The target is a TlpA family protein disulfide reductase from an actinomycetota bacterium, and the chain modeled here may be a single domain of it. Proteins of this family typically have a thioredoxin-like fold and act on disulfide bonds.

Target sequence: MRLNLCVRALRLLFVLSLLTGAGCTKSTNANPFPPCTPHSFTSPGKPLPDCTFEGFNGSPTLRLATLRGKPTVLNFWASWCIQCIGEMPAFQQVYASLGGKVAFVGINVLNLQGETMGAGQAFAKRTGVHYKLAFDPHGLLYGHFQNPLRPAMPITVFVDARGIVKELNIGALDAKTLRQKIKTDFGIT

The binder is a nanobody of 123 residues, and both chains are numbered sequentially from their first residue. The site it addresses is mostly loop. One part is the target stretch N147 to R150, which offers a polar side chain, a proline, a leucine and a positive charge. Nearby lie F41, in another loop, and G143, in a helix.

Starting nanobody sequence: QVQLQESGGGLVQAGGSLRLSCTASGRTFSELVMGWFRQAPGKEREFVATVGRSPSDTDYADSVKGRFTISRDNAKNTVYLQMNSLKPEDTAVYYCAAAYFPGYGGGTPTIYWGQGTQVTVSS

Predicted complex (target, then binder):
């Protein structure tokens, strides 16, 4: 769709590029991933919307429906978030012990307050986390949990094996509190 | 593609009240989250209040809780900020803000800004 149709004519056809400029403007509205369904705000007790996210560093695309069958910790973060740098090593610690029982997914909210793909990738590398990471380049899922005029970072969402949101946590979590929430929400230790 | 127009700013004595209005056009208003920000001279723009798509979904900066009330009227495409018990520290340019966050097809979170309206609270 968007692979720079307007620039594929590398033969220096200046006249043709001027006459076909419409192709360059079309790609700005295309989204290669379908929106989350249903399109509504969500809260504890409601189903997690189904969306598809691009993985980090060539990792496979993540479709949220594939997480059903296993409890999941979803963590929304951005590279400009000081509290996120402090908590993500704690998430890695818990993942190292519980990752077999609980899925961990870190979601970089791309384009929020200038977040770029490169900045998100560099930040994730610095935190040393090894659990799955993906981009939310349009805030498709992030917007289901909070208001973009008052962005809250980090946000952690606890989703049970049936895909039902059990809890939404705003703010940083340490390893002890994260384990306690996993025990309370999922019965897993 | 959202245009915002503020009104209702002005000069008021400390302890007084003022009501700001912001009318939105260009997109379906009921799908917008709305809010107010302010910027005092020499300071960064700061959050004041927001109302979500549901009129009951409100949030406030700590500095204004209990004094300011945000509300929306979807029939008039308008958001309001009722400011009571005003203090000199509330002096700022107040900006209306909107965000359309609908997911696919328009899903990039873009914040739209008004031109601002001056509020001055005298001692």
């Amino acid at each position: 769709m968007r692979l720079n149709l307007c620039v594929r004519a590398l033969r220096l056809l200046f006249v043709l590029s001027l006459l076909t400029g419409a192709g360059c403007t079309k790609s700005t509205n295309a989204n290669p991933f379908p929106p989350c369904t249903p399109h509504s705000f969500t809260s504890p007790g409601k189903p997690l919307p189904d969306c598809t996210f691009e993985g980090f560093n060539g990792s496979p695309t993540l479709r949220l429906a594939t997480l059903r069958g296993k409890p999941t910790v979803l963590n929304f973060w951005a590279s400009w978030c000081i509290q996120c740098i402090g908590e993500m090593p704690a998430f890695q610690q818990v993942y190292a012990s519980l990752g077999g029982k609980v899925a961990f997914v870190g979601i970089n909210v791309l384009n929020l307050q200038g977040e770029t793909m490169g900045a998100g990738q560099a930040f994730a590398k610095r935190t040393g986390v090894h659990y799955k990471l993906a981009f939310d380049p349009h805030g498709l899922l992030y917007g289901h949990f909070q208001n973009p005029l008052r962005p809250a970072m980090p946000i952690t969402v606890f989703v049970d094996a049936r895909g039902i949101v059990k809890e939404l946590n705003i703010g940083a979590l340490d390893a002890k509190t994260l384990r306690q929430k996993i025990k309370t929400d999922f019965g897993i230790t | 593609q959202v245009q915002l127009q503020e009104s209702g700013g002005g000069l008021v004595q400390a302890g007084g009240s003022l009501r700001l209005s912001c009318t939105a056009s260009g997109r379906t208003f009921s799908e917008l989250v709305m809010g107010w920000f302010r910027q005092a001279p020499g300071k960064e723009r700061e959050f004041v209040a927001t109302v979500g798509r549901s009129p009951s979904d409100t949030d406030y900066a700590d500095s204004v809780k209990g004094r300011f009330t945000i509300s929306r009227d979807n029939a008039k495409n308008t958001v309001y900020l009722q400011m009571n018990s005003l203090k000199p520290e509330d002096t700022a340019v107040y900006y209306c803000a909107a965000a359309y966050f609908p997911g696919y097809g328009g899903g990039t979170p873009t914040i739209y800004w008004g031109q601002g309206t001056q509020v001055t609270v005298s001692s």

In the starting design, V33, F37, A97 and I111 of the binder gather around the target's L149. T50 contacts N147 and hydrogen-bonds to it, D59 forms a salt bridge with R150, and R53 lies against F41. F47 and the backbone of Y60 also meet R150, while A99 and F101 reach P148. Every structure and every binding outcome below is a computed prediction; none has been measured. The starting design is the first parent sequence.

### Variant 1: G to W at position 52

Position 52 is in CDR2, where the parent sequence has a glycine that makes only slight contact with the target's N147. The mutation is predicted to improve binding, and W52 joins the parent sequence. The new side chain rests against F41 and N147, and the pose shifts: R53 and F101 now reach H39 and D57 reaches F41, while the backbone hydrogen bond from Y60 to R150 is lost. A likely reason is that a large aromatic ring supplies contact area that glycine cannot.

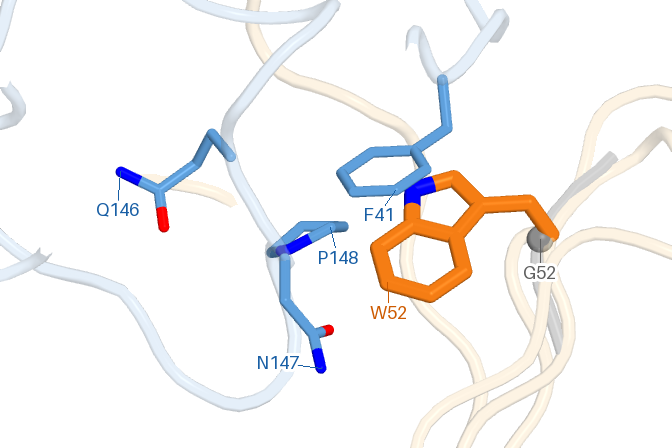
Close-up of G to W at position 52, with the old side chain in gray, the new one in orange and target residues F41, Q146, N147 and P148 in blue. Throughout, dashed lines are the polar contacts of just the one model drawn; the text counts only contacts that most of the models share.

### Variant 2: T to Y at position 50 and W to K at position 52

Both mutations are in CDR2. T50 touches N147 and hydrogen-bonds to it, and W52 covers F41 and N147. Predicted affinity is far lower, so the parent sequence stands. The model settles on no reliable placement for the variant, which leaves no new contacts to interpret. Lysine gives up the aromatic surface of W52 and tyrosine is much bulkier than threonine; either change could be responsible, and this variant cannot separate them.

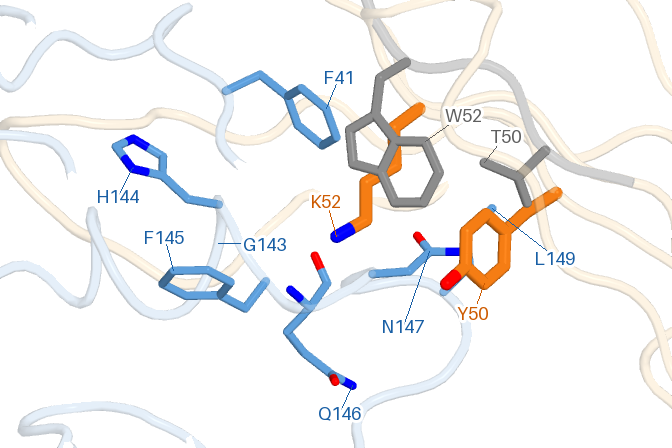
Close-up of T to Y at position 50 and W to K at position 52, with target residues F41, N147 and L149 among those drawn.

### Variant 3: A to L at position 99

A99 is a small CDR3 residue lying against the target's P148 and L149. The calculation strongly disfavors the mutation, and alanine is kept. No dependable pose emerges, so the new contacts are unknown. Leucine is also hydrophobic and should suit these neighbors in character, so its greater size is the more likely problem.

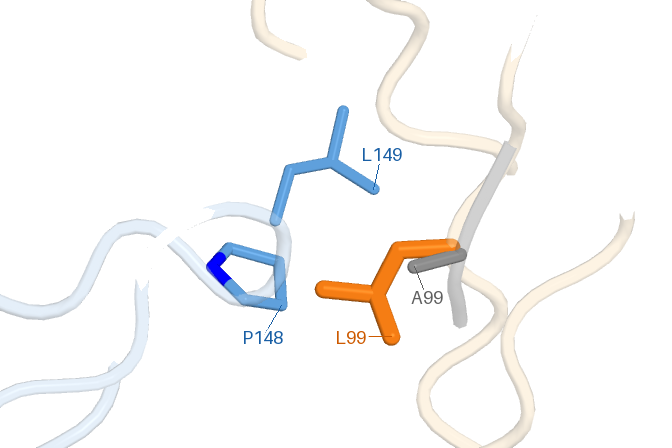
Close-up of A to L at position 99, with target residues P148 and L149.

### Variant 4: T to Y at position 50

Here the tyrosine at position 50 is tried alone, replacing the threonine that contacts and hydrogen-bonds to N147. The predicted effect is strongly negative, and T50 stays. The prediction again fails to fix the binder in place. Since no other residue changes, the loss belongs to this mutation. Tyrosine can also form hydrogen bonds, so its bulk is the likelier cause.

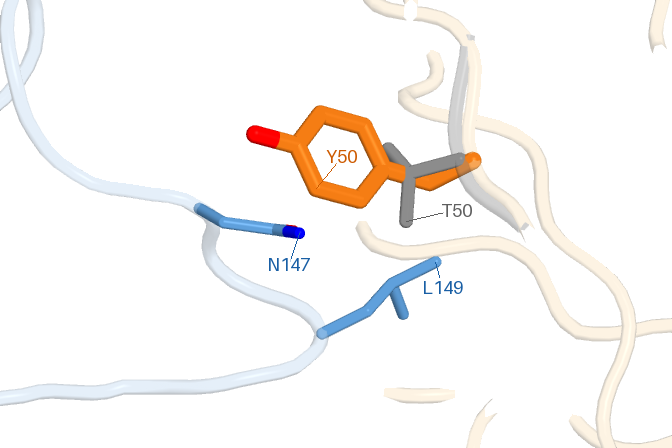
Close-up of T to Y at position 50, with target residues N147 and L149.

### Variant 5: T to Y at position 50 and G to L at position 103

The same CDR2 mutation is now paired with one in CDR3, where G103 lightly touches the target's H138, G139 and L140. Computed binding goes down sharply, and neither mutation is kept. No trustworthy pose is available. T to Y at position 50 is enough to produce a loss of this size by itself, so the variant says little about leucine at position 103.

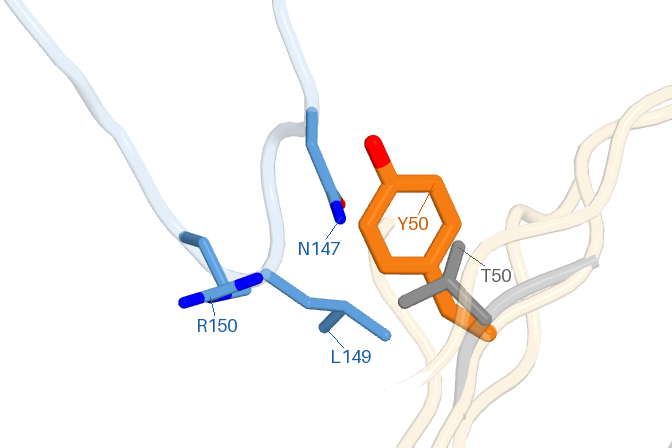
Close-up of T to Y at position 50, with target residues N147, L149 and R150.

### Variant 6: G to S at position 35 and R to W at position 53

G35, in CDR1, grazes L149. R53, in CDR2, lies against H39, and its side chain hydrogen-bonds to the backbone of P38. Together the mutations are predicted to impair binding severely, so the parent sequence is unchanged. The model gives no confident arrangement. Tryptophan removes arginine's positive charge and much of its hydrogen-bonding capacity, a plausible cost, but the serine may contribute too.

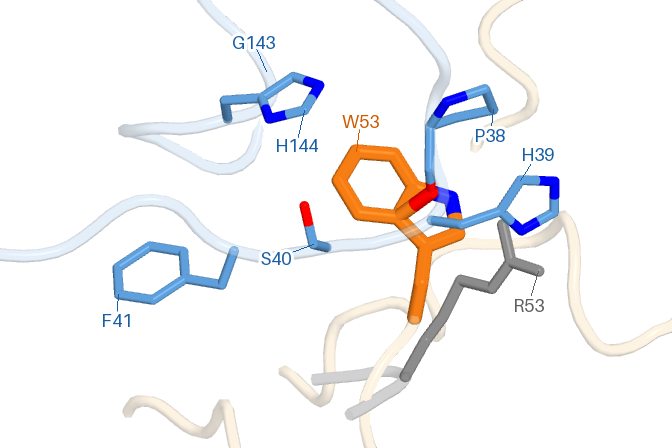
Close-up of R to W at position 53, with target residues P38, H39, S40 and F41 among those drawn.

### Variant 7: A to M at position 97 and T to K at position 108

Both positions are in CDR3. A97 sits against L149, and T108 only brushes Q113. The predicted effect is negative and large, and both original residues remain. The binder's placement is too uncertain to read contacts from. Methionine is much larger than alanine, which may matter beside L149, but the added lysine is not ruled out as a cause.

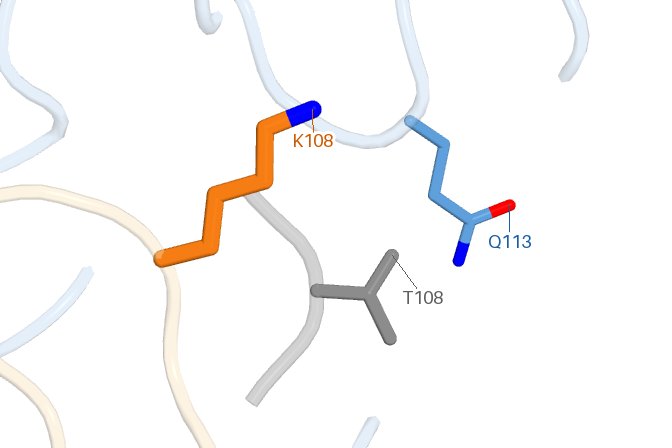
Close-up of T to K at position 108, with target residue Q113.

### Variant 8: Y to F at position 104

Y104, in CDR3, shares a backbone-to-backbone hydrogen bond with H138 and places its side chain against L140. Predicted affinity is essentially unchanged, and the parent sequence keeps its tyrosine. F104 rests on H138 instead. Elsewhere, W52 gains S40 and a hydrogen bond to the backbone of G143, V33 exchanges P148 for N147, T50 loses its packing on N147, and F101 loses Q146. The two side chains are similar aromatic rings, which probably explains why the hydroxyl makes little difference.

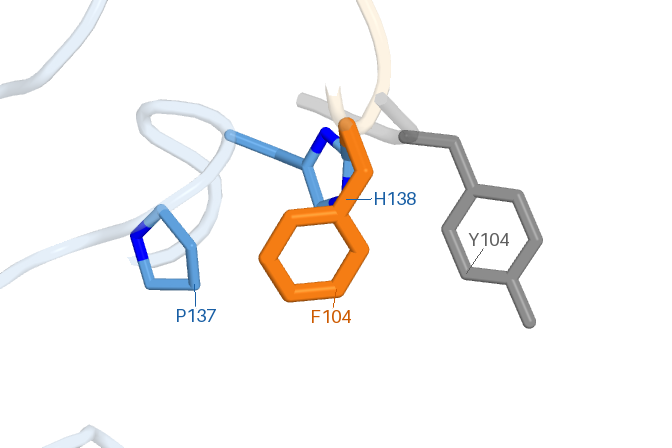
Close-up of Y to F at position 104, with target residues P137 and H138.

### Variant 9: D to N at position 59

D59, in CDR2, is in slight contact with N147 and R150 in the parent sequence. The calculation disfavors the mutation by a wide margin, so the aspartate stays. No reliable pose is obtained. Asparagine is nearly the same size but carries no charge, so the likely loss is the attraction between a negative side chain and the positive R150.

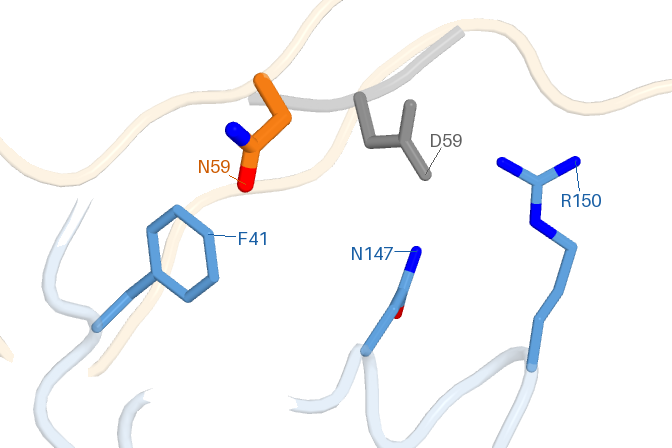
Close-up of D to N at position 59, with target residues F41, N147 and R150.

### Variant 10: I to M at position 111

I111, near the end of CDR3, contacts L149. Computed binding falls steeply with methionine, and isoleucine is retained. The model does not place the variant with confidence. Both residues are hydrophobic, so polarity is not the explanation; methionine's longer, more flexible side chain may suit this spot less well.

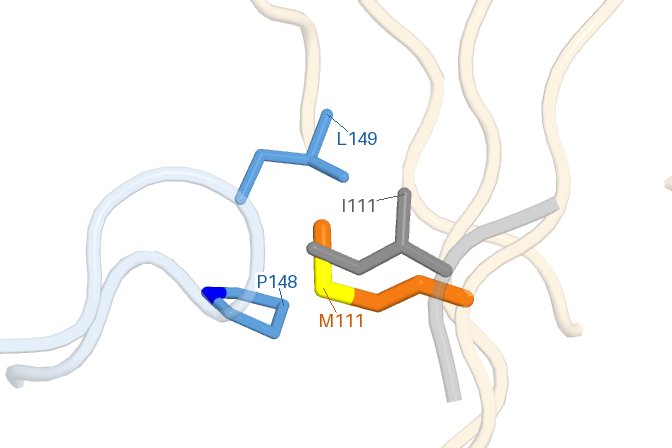
Close-up of I to M at position 111, with target residues P148 and L149.

### Variant 11: L to Y at position 32 and F to Y at position 101

L32, in CDR1, has no steady contact with the target. F101, in CDR3, touches H39, G143, Q146 and P148. The predicted effect of the pair is positive, and both tyrosines enter the parent sequence. Y101 keeps G143 and P148, adds L112 and Y142, and gives up H39 and Q146. Y32 still has no steady contact, while W52 gains S40 and Y100 gains H39. Tyrosine keeps the aromatic ring at position 101 and adds a polar group, which may help, but the two mutations are not tested apart.

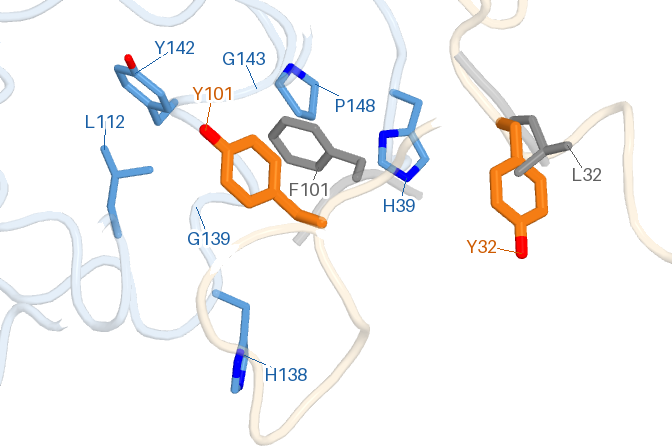
Close-up of L to Y at position 32 and F to Y at position 101, with target residues H39, L112, Y142, G143 and P148 among those drawn.

### Variant 12: G to T at position 106 and G to L at position 107

These neighboring CDR3 glycines do little with their side of the interface: the backbone of G106 hydrogen-bonds to H138, and G107 barely meets N111. Binding is predicted to improve, and both mutations are carried forward. L107 now covers N111, L112, H138 and G139, while the backbone bond from position 106 moves to H39. The pose shifts, with D57 bonding to S43, D59 to N147, and Y104 touching P38. W52 loses S40, Y100 loses H39, and R53 loses its bond to P38. The new hydrophobic contact from leucine is a likely contributor, though the pair is not separated.

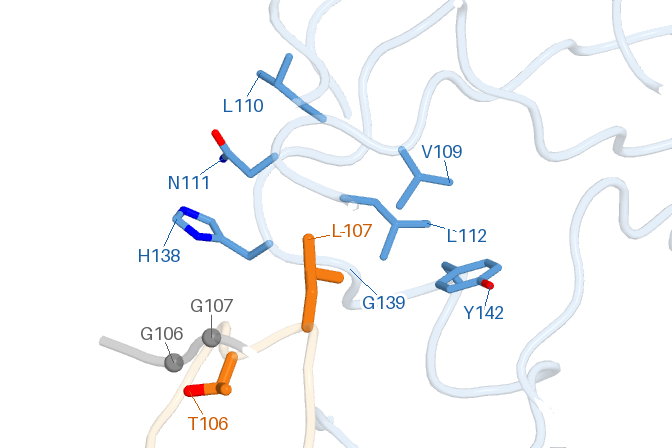
Close-up of G to T at position 106 and G to L at position 107, with target residues N111, L112, H138 and G139 among those drawn.

### Variant 13: G to T at position 35 and G to R at position 103

G35 lightly touches L149, and G103 now does the same with H39. Predicted affinity is much lower, and both glycines remain. The pose cannot be trusted. Each mutation adds bulk where glycine has no side chain, and the arginine also adds charge; which one does the harm is unresolved.

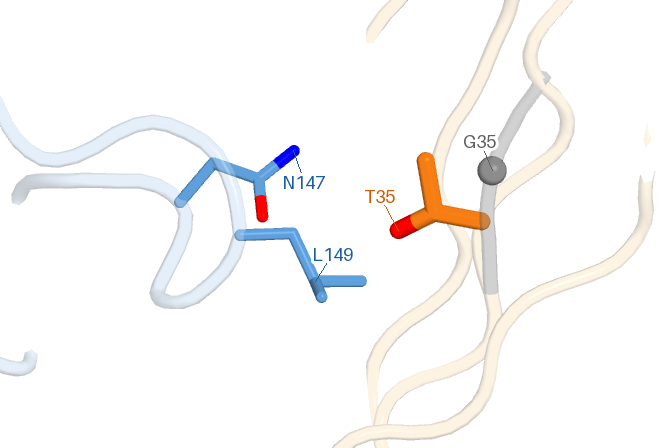
Close-up of G to T at position 35, with target residues N147 and L149.

### Variant 14: W to Y at position 52 and A to I at position 99

In the current parent sequence, W52 covers F41, N147 and P148, and A99 contacts P148 and L149. The pair is strongly disfavored by the calculation, so neither mutation is adopted. Yet both new residues keep those contacts, and Y52 adds a hydrogen bond to the backbone of N147. The pose shifts, A97 loses L149 and L107 loses L112. These modest losses do not clearly account for so large a drop.

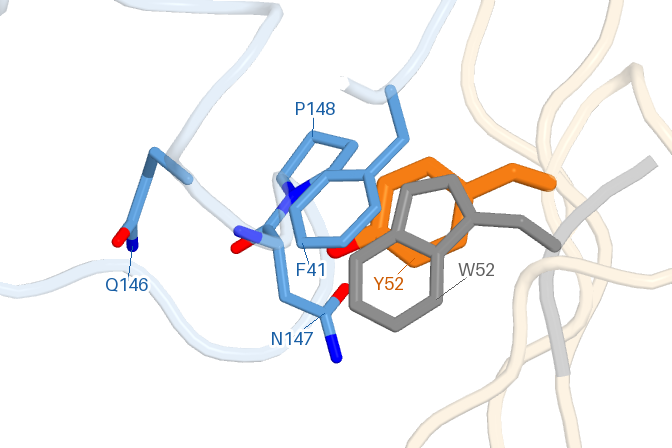
Close-up of W to Y at position 52, with target residues F41, Q146, N147 and P148.

### Variant 15: R to I at position 53

The side chain of R53 hydrogen-bonds to the backbone of H39. With isoleucine, computed binding goes down, and arginine is kept. I53 still rests on H39, V33 gains L149 and Y101 gains G143. However, the hydrogen bonds from D57 to S43, from D59 to N147 and from the Y60 backbone to R150 all disappear. Isoleucine's side chain cannot form hydrogen bonds, so losing the polar link to H39 is a probable part of the cost.

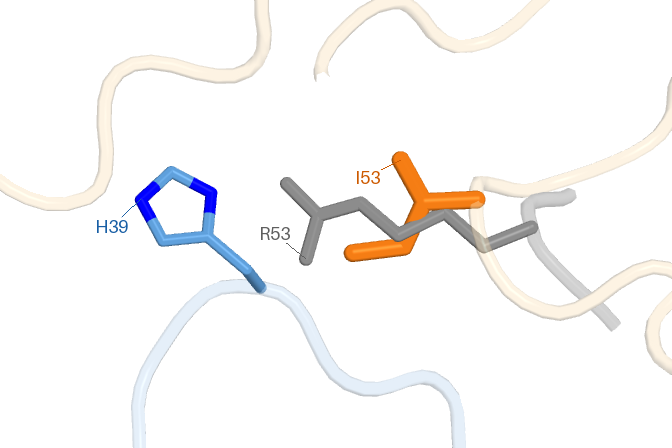
Close-up of R to I at position 53, with target residue H39.

### Variant 16: M to V at position 34 and L to G at position 107

M34, in CDR1, grazes L149, and L107 covers N111, L112, H138 and G139. The pair is predicted to impair binding, and the parent sequence stays as it is. V34 touches L149 as lightly as before, but G107 has no steady contact. The pose shifts: Y100 and the backbone of Y101 gain H39, while W52 loses P148, D59 loses its bond to N147 and the Y60 backbone loses R150. The missing leucine surface is a likely cause, although the valine is not tested alone.

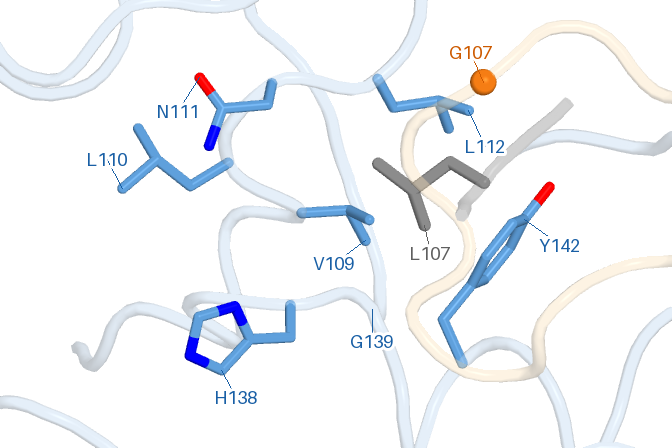
Close-up of L to G at position 107, with target residues N111, L112, H138 and G139 among those drawn.

### Variant 17: A to P at position 99

A99 again lies against P148 and L149. The calculation favors proline here, and the mutation joins the parent sequence. P99 keeps L149 but not P148, which W52 and Y101 also release. The gains are at Y32, which now meets H39 and S40 and hydrogen-bonds to the backbone of G143. Proline is compact and more rigid than alanine, which may help, but the contacts do not show how it brings about the change at Y32.

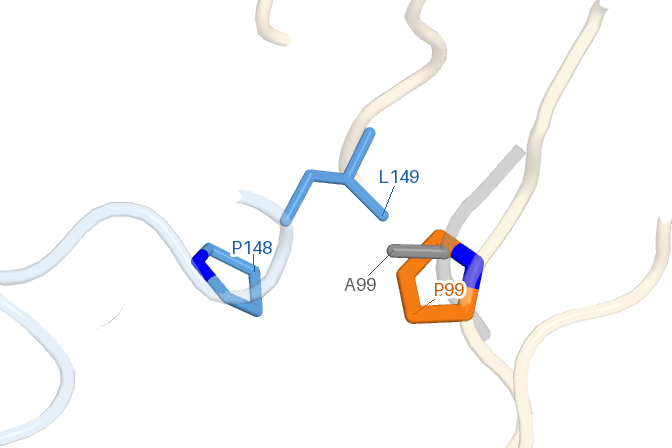
Close-up of A to P at position 99, with target residues P148 and L149.

### The best design

The overall best is the sequence from variant 17. It differs from the starting design by Y32, W52, P99, Y101, T106 and L107, and its predicted affinity is far higher.

Final nanobody sequence: QVQLQESGGGLVQAGGSLRLSCTASGRTFSEYVMGWFRQAPGKEREFVATVWRSPSDTDYADSVKGRFTISRDNAKNTVYLQMNSLKPEDTAVYYCAAPYYPGYGTLTPTIYWGQGTQVTVSS

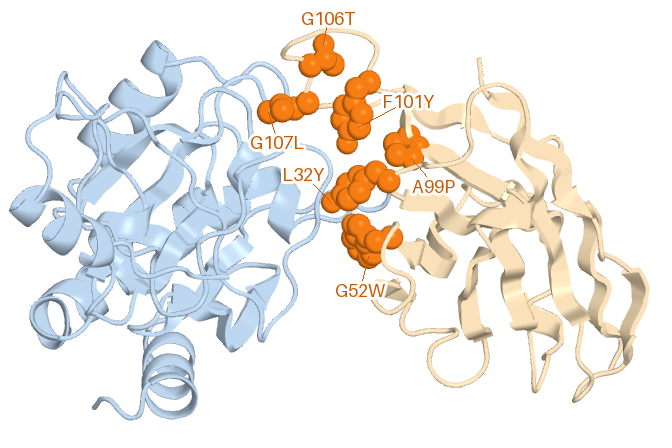
The whole final complex, with the target in pale blue, the binder in pale orange and the side chains that differ from the start as orange spheres.

### What this target wants from a binder

The predictions favor a polar CDR2 with one large aromatic residue in it. Position 50 calls for a small side chain that can bond to N147, as threonine does; tyrosine fails there even alone. Position 52 benefits from tryptophan over F41 and N147, while the poor results with lysine and tyrosine come from paired mutations. Arginine suits position 53, where it bonds to the backbone of H39. Position 59 needs a negative charge to face R150.

Around L149, the predictions favor hydrophobic residues of limited size. Isoleucine at position 111 is preferred to methionine. Position 99 accepts alanine and, better, proline; leucine is strongly disfavored, and isoleucine fails in a pair. V33 and F37 also serve this patch but are never varied.

Leucine at position 107 covers N111, L112, H138 and G139. Adding it accompanies a gain and removing it a loss, though another mutation is present each time. An aromatic residue works at position 104, with tyrosine and phenylalanine about equal. Tyrosines at positions 32 and 101 arrive together, so their separate value is unknown.

The clearest things to avoid are bulk at positions 50 and 99 and loss of charge at position 59. Larger residues at positions 35, 97 and 103 appear only in unsuccessful pairs, which makes them a reason for caution, not a firm rule.